Q: The target is a DUF559 domain-containing protein from Micromonosporaceae, with this sequence: MEAHESLDVLVPTGRRFGPVSGLAVHTATLPGTDVVLRAGVPVTTPERTCWDLAQWLRVEDAVALVDVLVRRQLVDPARLSERARRHTGERGWKRMLRVADLTDGGAESPPESRLRVRLVLAGLPAPATQFVVERDGAFVARLDLAWPQWKIAIEYDGIWHHDPEQLHRDRRRLNRLVGDDWIVLHLTSKRLATDFDGFLAEVRHAIRTRKR

The starting minibinder is: DEEEEAQVVFLPEDEETGPILLVIVKLKGKRKDIIKEAVKLGKEYKEEVGADRVDVFISYAYDAIYIEL

This is the structural model for those sequences.
């Protein structure tokens, strides 16, 4: 069975693609400042691309991809917020502002960004991305997602470990964190899909124990 | 065996010009078939636009996969 049913493509006004199976072509007016050429193909600027992502995707997915563009230094979240405010009252400006407010260029991967946003949408404070733990000036670990004020870390395990040496390194890293009074909460892709509410309960419990 | 739905986004990697063409595809099917089709489309996109690399973001209801081509 064929797996795709539609494809959304934005093209500058006055350009057409021919019929292609499974492709739906959308046209719109694009200001010249939003369009650049790549190998002779007109494409959108990074700022306009972020605007379109914010409109077409769920907020957590849009932020995940905007984070990539910010990390690549192709866009500035402040510029995205400014663009949204200049378009106050126009369709989509609030979505762009929301995406810009949630953006964090420190994130290393879209699945990690997506998780961060889902935690925020669940009412948790935004965790820090790529937080470096040091003790006595020596490196201990770099944490993908953390609340340093409570010494709580989230480890999202999307990578399978086939190598026994990698497992030993992971255990030594965990032992150092626990020895430095960190609570390390593990989340697998499977648990994220099947029991995110249970994971949230563990996070909230850990926070409660640290607020005493 | 269960049918899933995913949105797939292709991001070409070019630090100076950004994405060449924003393409978003909705795919339905078994997870393995969705990944296979997304990778196939990503390779076709990469070749068509002449990108050095293309990232494939596959977003399911609860989780997501990110593949570098």
């Amino acid at each position: 069975m064929e797996a795709h049913e539609s494809l959304d493509v934005l093209v500058p006004t006055g350009r057409r693609f021919g019929p292609v199976s499974g492709l739906a072509v959308h046209t719109a007016t694009l200001p010249g400042t939003d369009v650049v050429l790549r190998a002779g193909v007109p494409v959108t600027t990074p700022e306009r691309t972020c605007w379109d992502l914010a409109q077409w995707l769920r907020v957590e997915d849009a932020v995940a991809l905007v984070d990539v563009l910010v990390r690549r230094q192709l866009v500035d979240p402040a510029r995205l917020s400014e663009r949204a405010r200049r378009h106050t009252g126009e369709r989509g400006w609030k979505r762009m502002l929301r995406v810009a407010d949630l953006t964090d260029g420190g994130a290393e991967s879209p699945p990690e960004s997506r998780l961060r946003v889902r935690l925020v949408l669940a009412g948790l404070p935004a965790p820090a991305t790529q937080f470096v733990v040091e003790r006595d000036g020596a490196f201990v670990a770099r944490l993908d997602l953390a609340w340093p004020q409570w010494k709580i870390a989230i480890e999202y395990d999307g990578i399978w470990h086939h190598d026994p040496e990698q497992l030993h390194r992971d255990r030594r890293r965990l032992n150092r964190l626990v020895g430095d009074d960190w609570i390390v909460l593990h989340l697998t892709s499977k648990r994220l899909a099947t029991d995110f509410d249970g994971f949230l309960a563990e996070v909230r419990h850990a926070i409660r124990t640290r607020k005493r | 065996d269960e049918e899933e739905e995913a949105q797939v986004v292709f991001l070409p990697e070019d630090e100076e010009t950004g994405p060449i063409l924003l393409v978003i595809v909705k795919l339905k099917g078994k997870r393995k078939d969705i990944i296979k089709e997304a990778v196939k489309l990503g390779k076709e996109y990469k070749e068509e636009v002449g990108a050095d690399r293309v990232d494939v973001f596959i977003s399911y209801a609860y989780d997501a996969i990110y593949i570098e081509l």

Where do they meet?

A: The site spans a target strand around L7 to V9, a hydrophobic helical surface including L53, W56 and L65, and a patch around P110, with arginines R38, R58, R72 and R114 nearby. All structures and binding effects here are computed, not measured.

Q: Binder Y66 rests against target P110 and P111. Would Y66->L make the complex more or less stable?

A: Much less stable, by prediction. No reliable pose emerges. Leucine probably cannot replace a flat aromatic face against the proline rings.

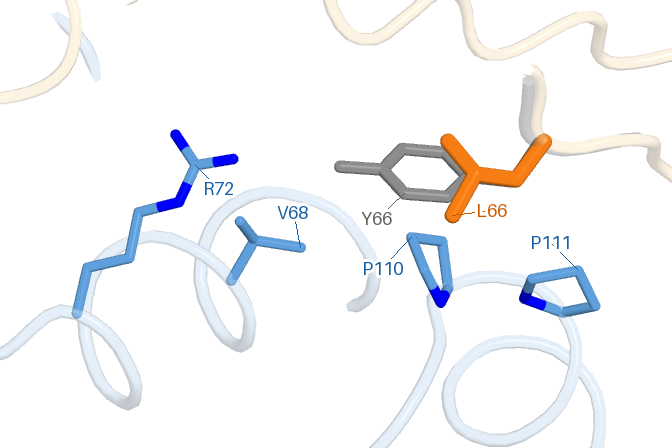
Y66->L laid onto the earlier pose near target V68, R72, P110 and P111, with the old side chain gray, the new one orange and target residues blue. Dashes in these pictures mark polar contacts in a single prediction; a bond that most other predictions lack is treated as absent in the text.

Q: Binder L11 contacts target L65, and A51 grazes target R38. Is L11->M/A51->Q an improvement on the baseline?

A: No, it is a large predicted step backward. M11 still meets L65, while Q51 has no lasting contact. Binder R53 now lies near target R72, so repulsion may contribute, but neither swap can be singled out.

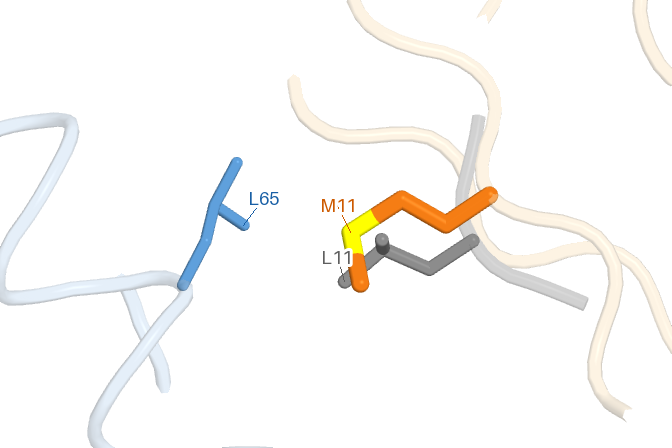
L11->M beside target L65.

Q: Binder P19 brushes target V43 and T44, and K26 forms backbone hydrogen bonds with target E5 and S6. Is P19->L/K26->I favourable?

A: Strongly unfavourable in the model, with no dependable pose. Losing proline's rigidity or lysine's charge could matter, but the effects are inseparable.

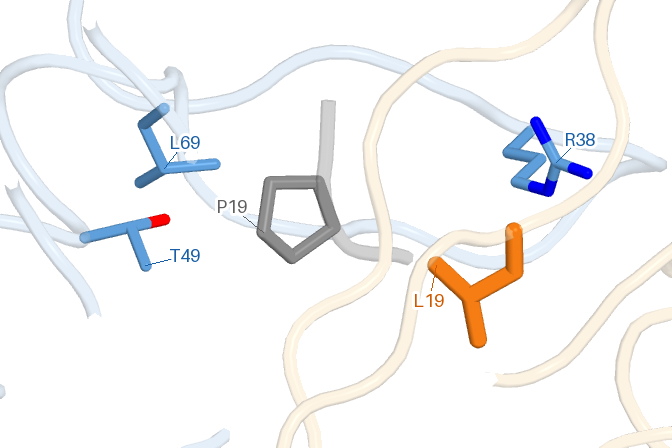
P19->L laid onto the earlier pose near target R38, T49 and L69.

Q: Binder E48 has no consistent target contact, while F57 lies against target D61, L65 and P110. Is E48->L/F57->W affinity-enhancing, affinity-reducing or neutral?

A: Predicted to be affinity-enhancing, so it becomes the baseline. W57 keeps those partners and adds target A64, P111 and R114, while L48 makes no persistent contact. The broader ring may fill the surface better, though neither swap is tested alone.

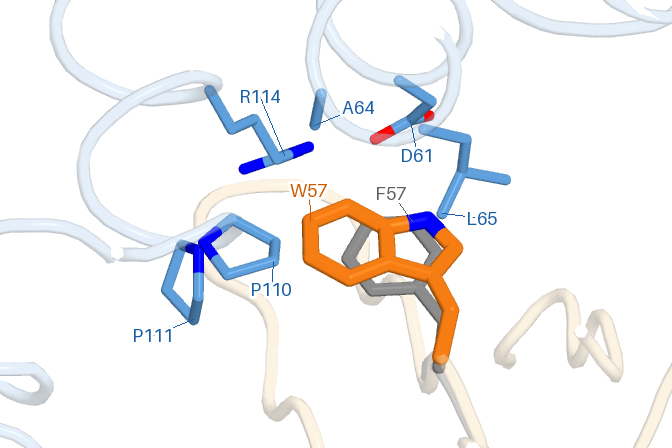
F57->W among target D61, A64, L65, P110, P111 and R114.

Q: I only want mutants that improve binding. Binder L27 and E37 have no steady hold on the target in this baseline. Does L27->A/E37->R qualify?

A: It doesn't; predicted binding falls sharply. Neither new residue engages the target, and binder T17 loses target L74. The contacts explain little, though shrinking L27 could disturb the binder's own packing.

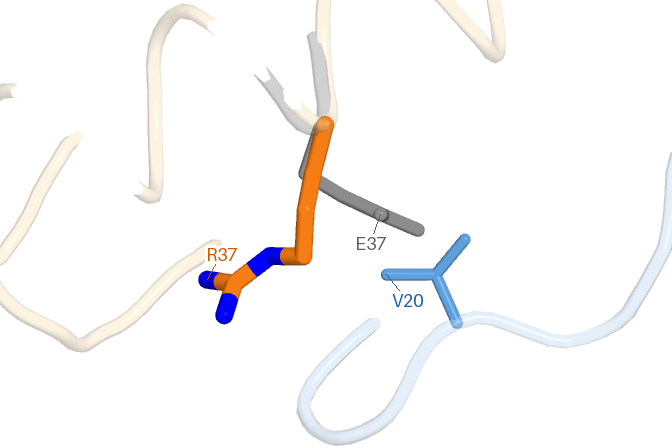
E37->R near target V20, with the old binder laid onto the new pose.

Q: Binder I20 hydrogen-bonds through its backbone to target T44 and nestles against target T49 and L69. What does I20->M do to the complex's stability?

A: The prediction is far lower stability, without a trustworthy pose. Branched isoleucine may hold this loop in shape better than flexible methionine.

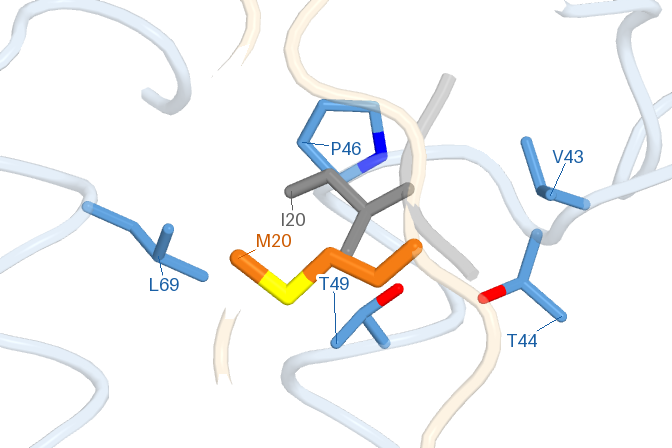
I20->M near target V43, T44, P46, T49 and L69.

Q: The backbone of binder A61 hydrogen-bonds to target R58 and R114. Does A61->P improve on the baseline?

A: No, it is predicted to be a step backward. Those bonds persist, and binder L41 gains target F17, so the contacts don't explain the loss. Proline might strain the loop.

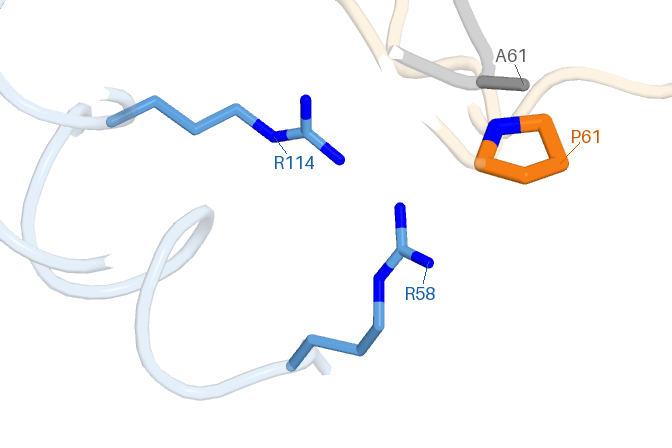
A61->P beside target R58 and R114.

Q: Binder V25 only skims target S6. Is V25->K favourable or unfavourable?

A: Favourable by prediction, and it is carried forward. K25 forms a salt bridge with target D8 and a hydrogen bond to the target G22 backbone, plausibly because lysine has the reach and charge that valine lacks. The pose also shifts: binder L11 trades target L65 and V68 for L69, binder D14 and P19 settle against target R38 and T49 respectively, and binder P12 loses its bond to target R72.

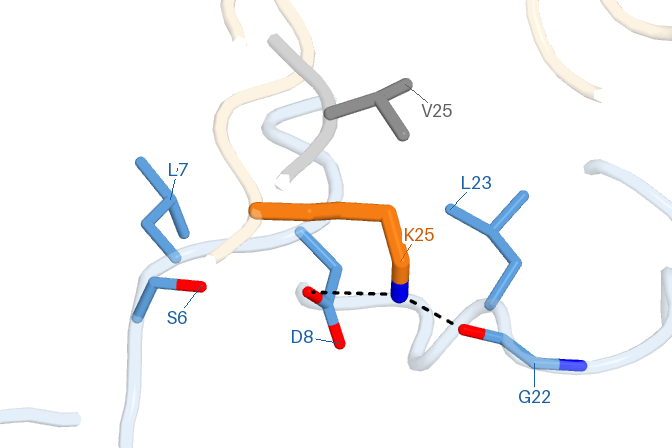
V25->K among target S6, L7, D8, G22 and L23.

Q: Binder E16 lightly touches target L74, and K26 now leans on target E5. How would you classify E16->Q/K26->R?

A: As strongly affinity-reducing in the model. Q16 still grazes L74, but R26 lets go of the target. The pose moves, separating binder L11 from target L69, binder Y45 from target L23, and binder I24 from the target L7 backbone. That disruption may explain the loss, whichever swap causes it.

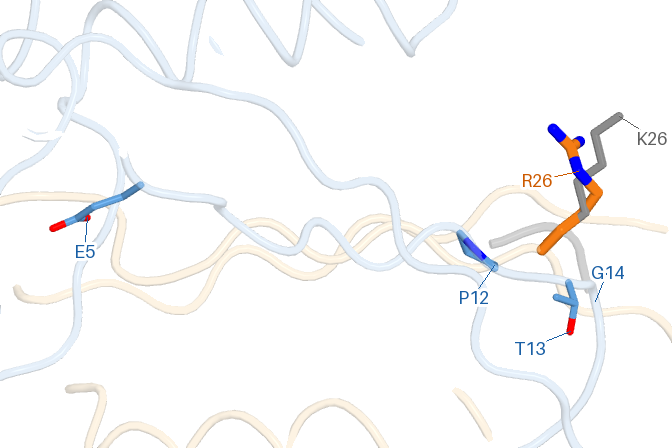
K26->R near target E5, P12, T13 and G14.

Q: Binder A64 sits against target R114. Does A64->E make the cut for better binding?

A: It doesn't; expected binding drops steeply, and no convincing pose is found. Glutamate might seem to suit arginine, but this spot may be too tight for a larger, charged group.

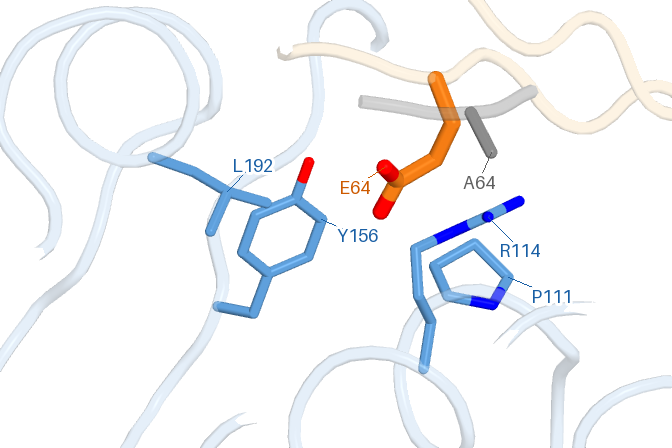
A64->E near target P111, R114, Y156 and L192.

Q: Binder W57 hydrogen-bonds to target D61 and contacts D61, A64, L65, P110, P111 and R114. Binder Y66 bonds to target R72 and covers P110 and P111. Would W57->Y/Y66->F leave the complex more or less stable?

A: More stable, the model predicts, making this the new baseline. Y57 keeps the D61 bond and the packing, except with P111 and R114. F66 meets target V68 and P110, without the R72 bond. Binder L21 gains target V9, while binder A64 leaves target R114. The smaller rings may fit better together, but the credit cannot be divided.

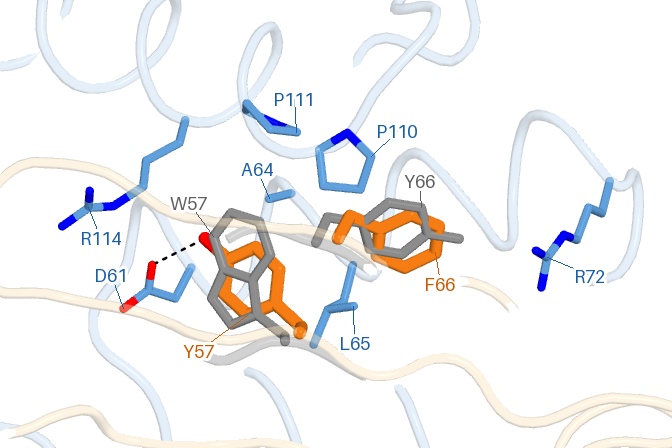
W57->Y/Y66->F among target D61, A64, L65, R72, P110, P111 and R114.

Q: Binder L21 touches target V9 and F17, and A51 just reaches target R38. Is L21->F/A51->I an improvement?

A: No, it is a major predicted setback. Both positions keep their partners, and some packing appears elsewhere. However, hydrogen bonds vanish between binder I24, K25 and V49 and target L7, G22 and R38, respectively. Added bulk may push those groups apart.

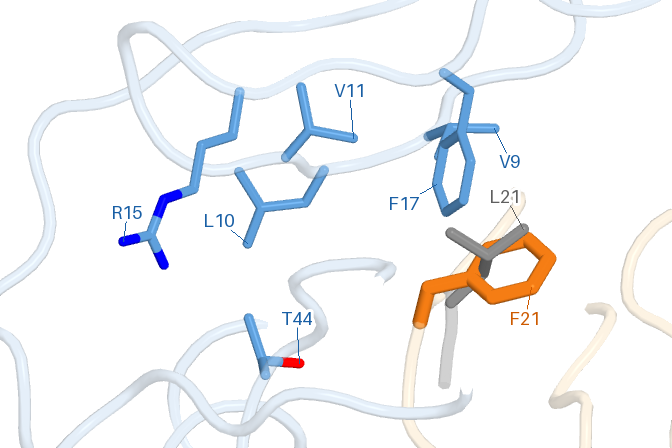
L21->F near target V9, L10, V11, R15, F17 and T44.

Q: Binder I24 pairs with the target L7 backbone and presses against L7 and W56. Is I24->L favourable?

A: It looks neutral in the prediction, so the baseline keeps I24. L24 still contacts target W56, and its backbone bonds to target D8 instead. A similarly sized aliphatic side chain apparently serves as well.

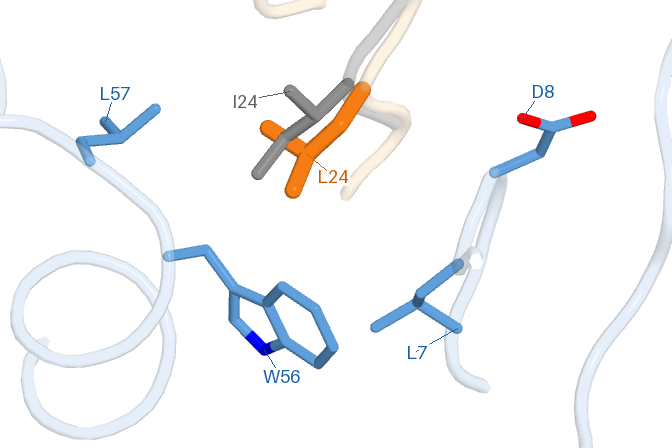
I24->L near target L7, D8, W56 and L57.

Q: Binder V23 lies against target V9 and L23, and the A61 backbone bonds to target R114. Which class does V23->I/A61->R fall into?

A: Markedly affinity-reducing, as computed, with no credible pose. R61 would bring positive charge toward target arginines, and I23 might crowd its neighbours. Either could be responsible.

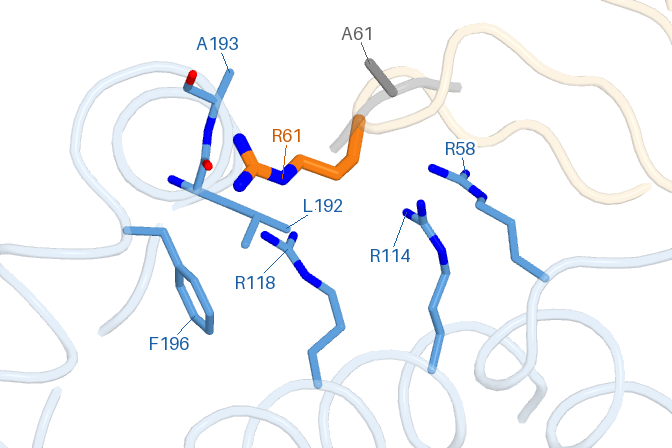
A61->R laid onto the earlier pose near target R58, R114, R118, L192, A193 and F196.

Q: Binder E13 forms a salt bridge with target R72, and I24 holds target L7 and W56. Does E13->V/I24->W qualify as a binding gain?

A: It doesn't; modelled binding goes far down. V13 loses the bridge, and W24 only brushes target S6, D8 and L57. Binder L21 and L48 lose target F17, and binder Y62 loses its bond to target R114. Both the missing charge and an oversized ring are plausible causes.

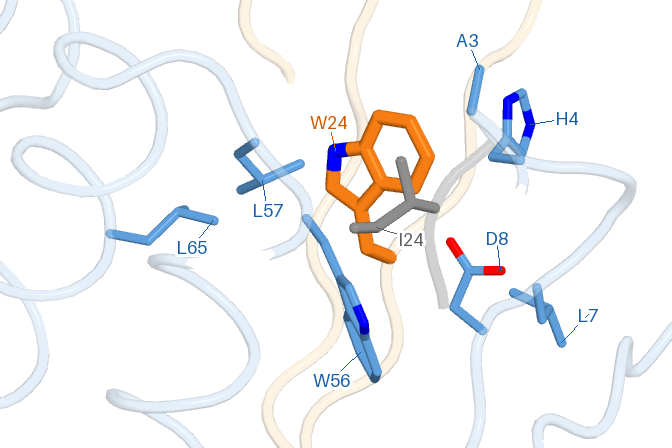
I24->W near target A3, H4, L7, D8, W56, L57 and L65.

Q: Which design comes out best overall?

A: The one carrying V25->K/E48->L/F57->Y/Y66->F. It has a confidently modelled interface and is predicted to bind far better than the start: DEEEEAQVVFLPEDEETGPILLVIKKLKGKRKDIIKEAVKLGKEYKELVGADRVDVYISYAYDAIFIEL

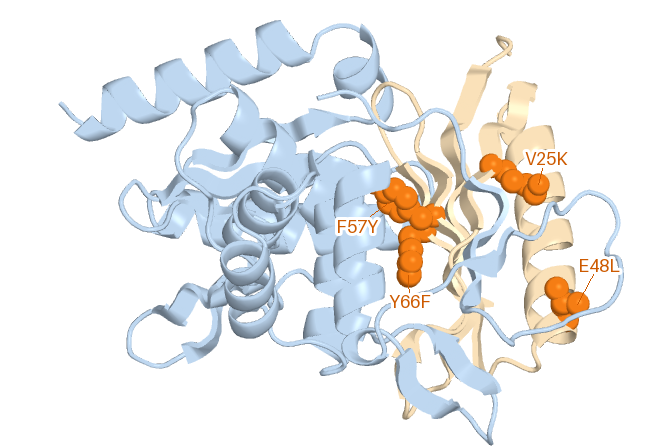
The whole final complex, with the target pale blue, the binder pale orange and side chains that differ from the start as orange spheres.

Q: What does this target want from a binder?

A: The predictions favor aromatic rings at binder 57 and 66, over target L65, V68 and P110, with tyrosine and phenylalanine the best pair tried. They favor lysine at binder 25 facing target D8, beside isoleucine or leucine at 24, which pairs with the target strand and meets W56.

The best model also places hydrophobic binder L21, V23 and L48 around target V9, L23 and F17. Acidic binder E13, D55 and E68 meet target R72, and D14 meets R38. The backbone of binder 60 to 62 bonds to target R58, R114 and R118.

The predictions argue against methionine at binder 20, proline at 61, glutamate at 64 and leucine at 66. Extra bulk at 21 or 24, arginine at 61 and losing the charge at 13 are also suspect, though each appears only alongside another swap.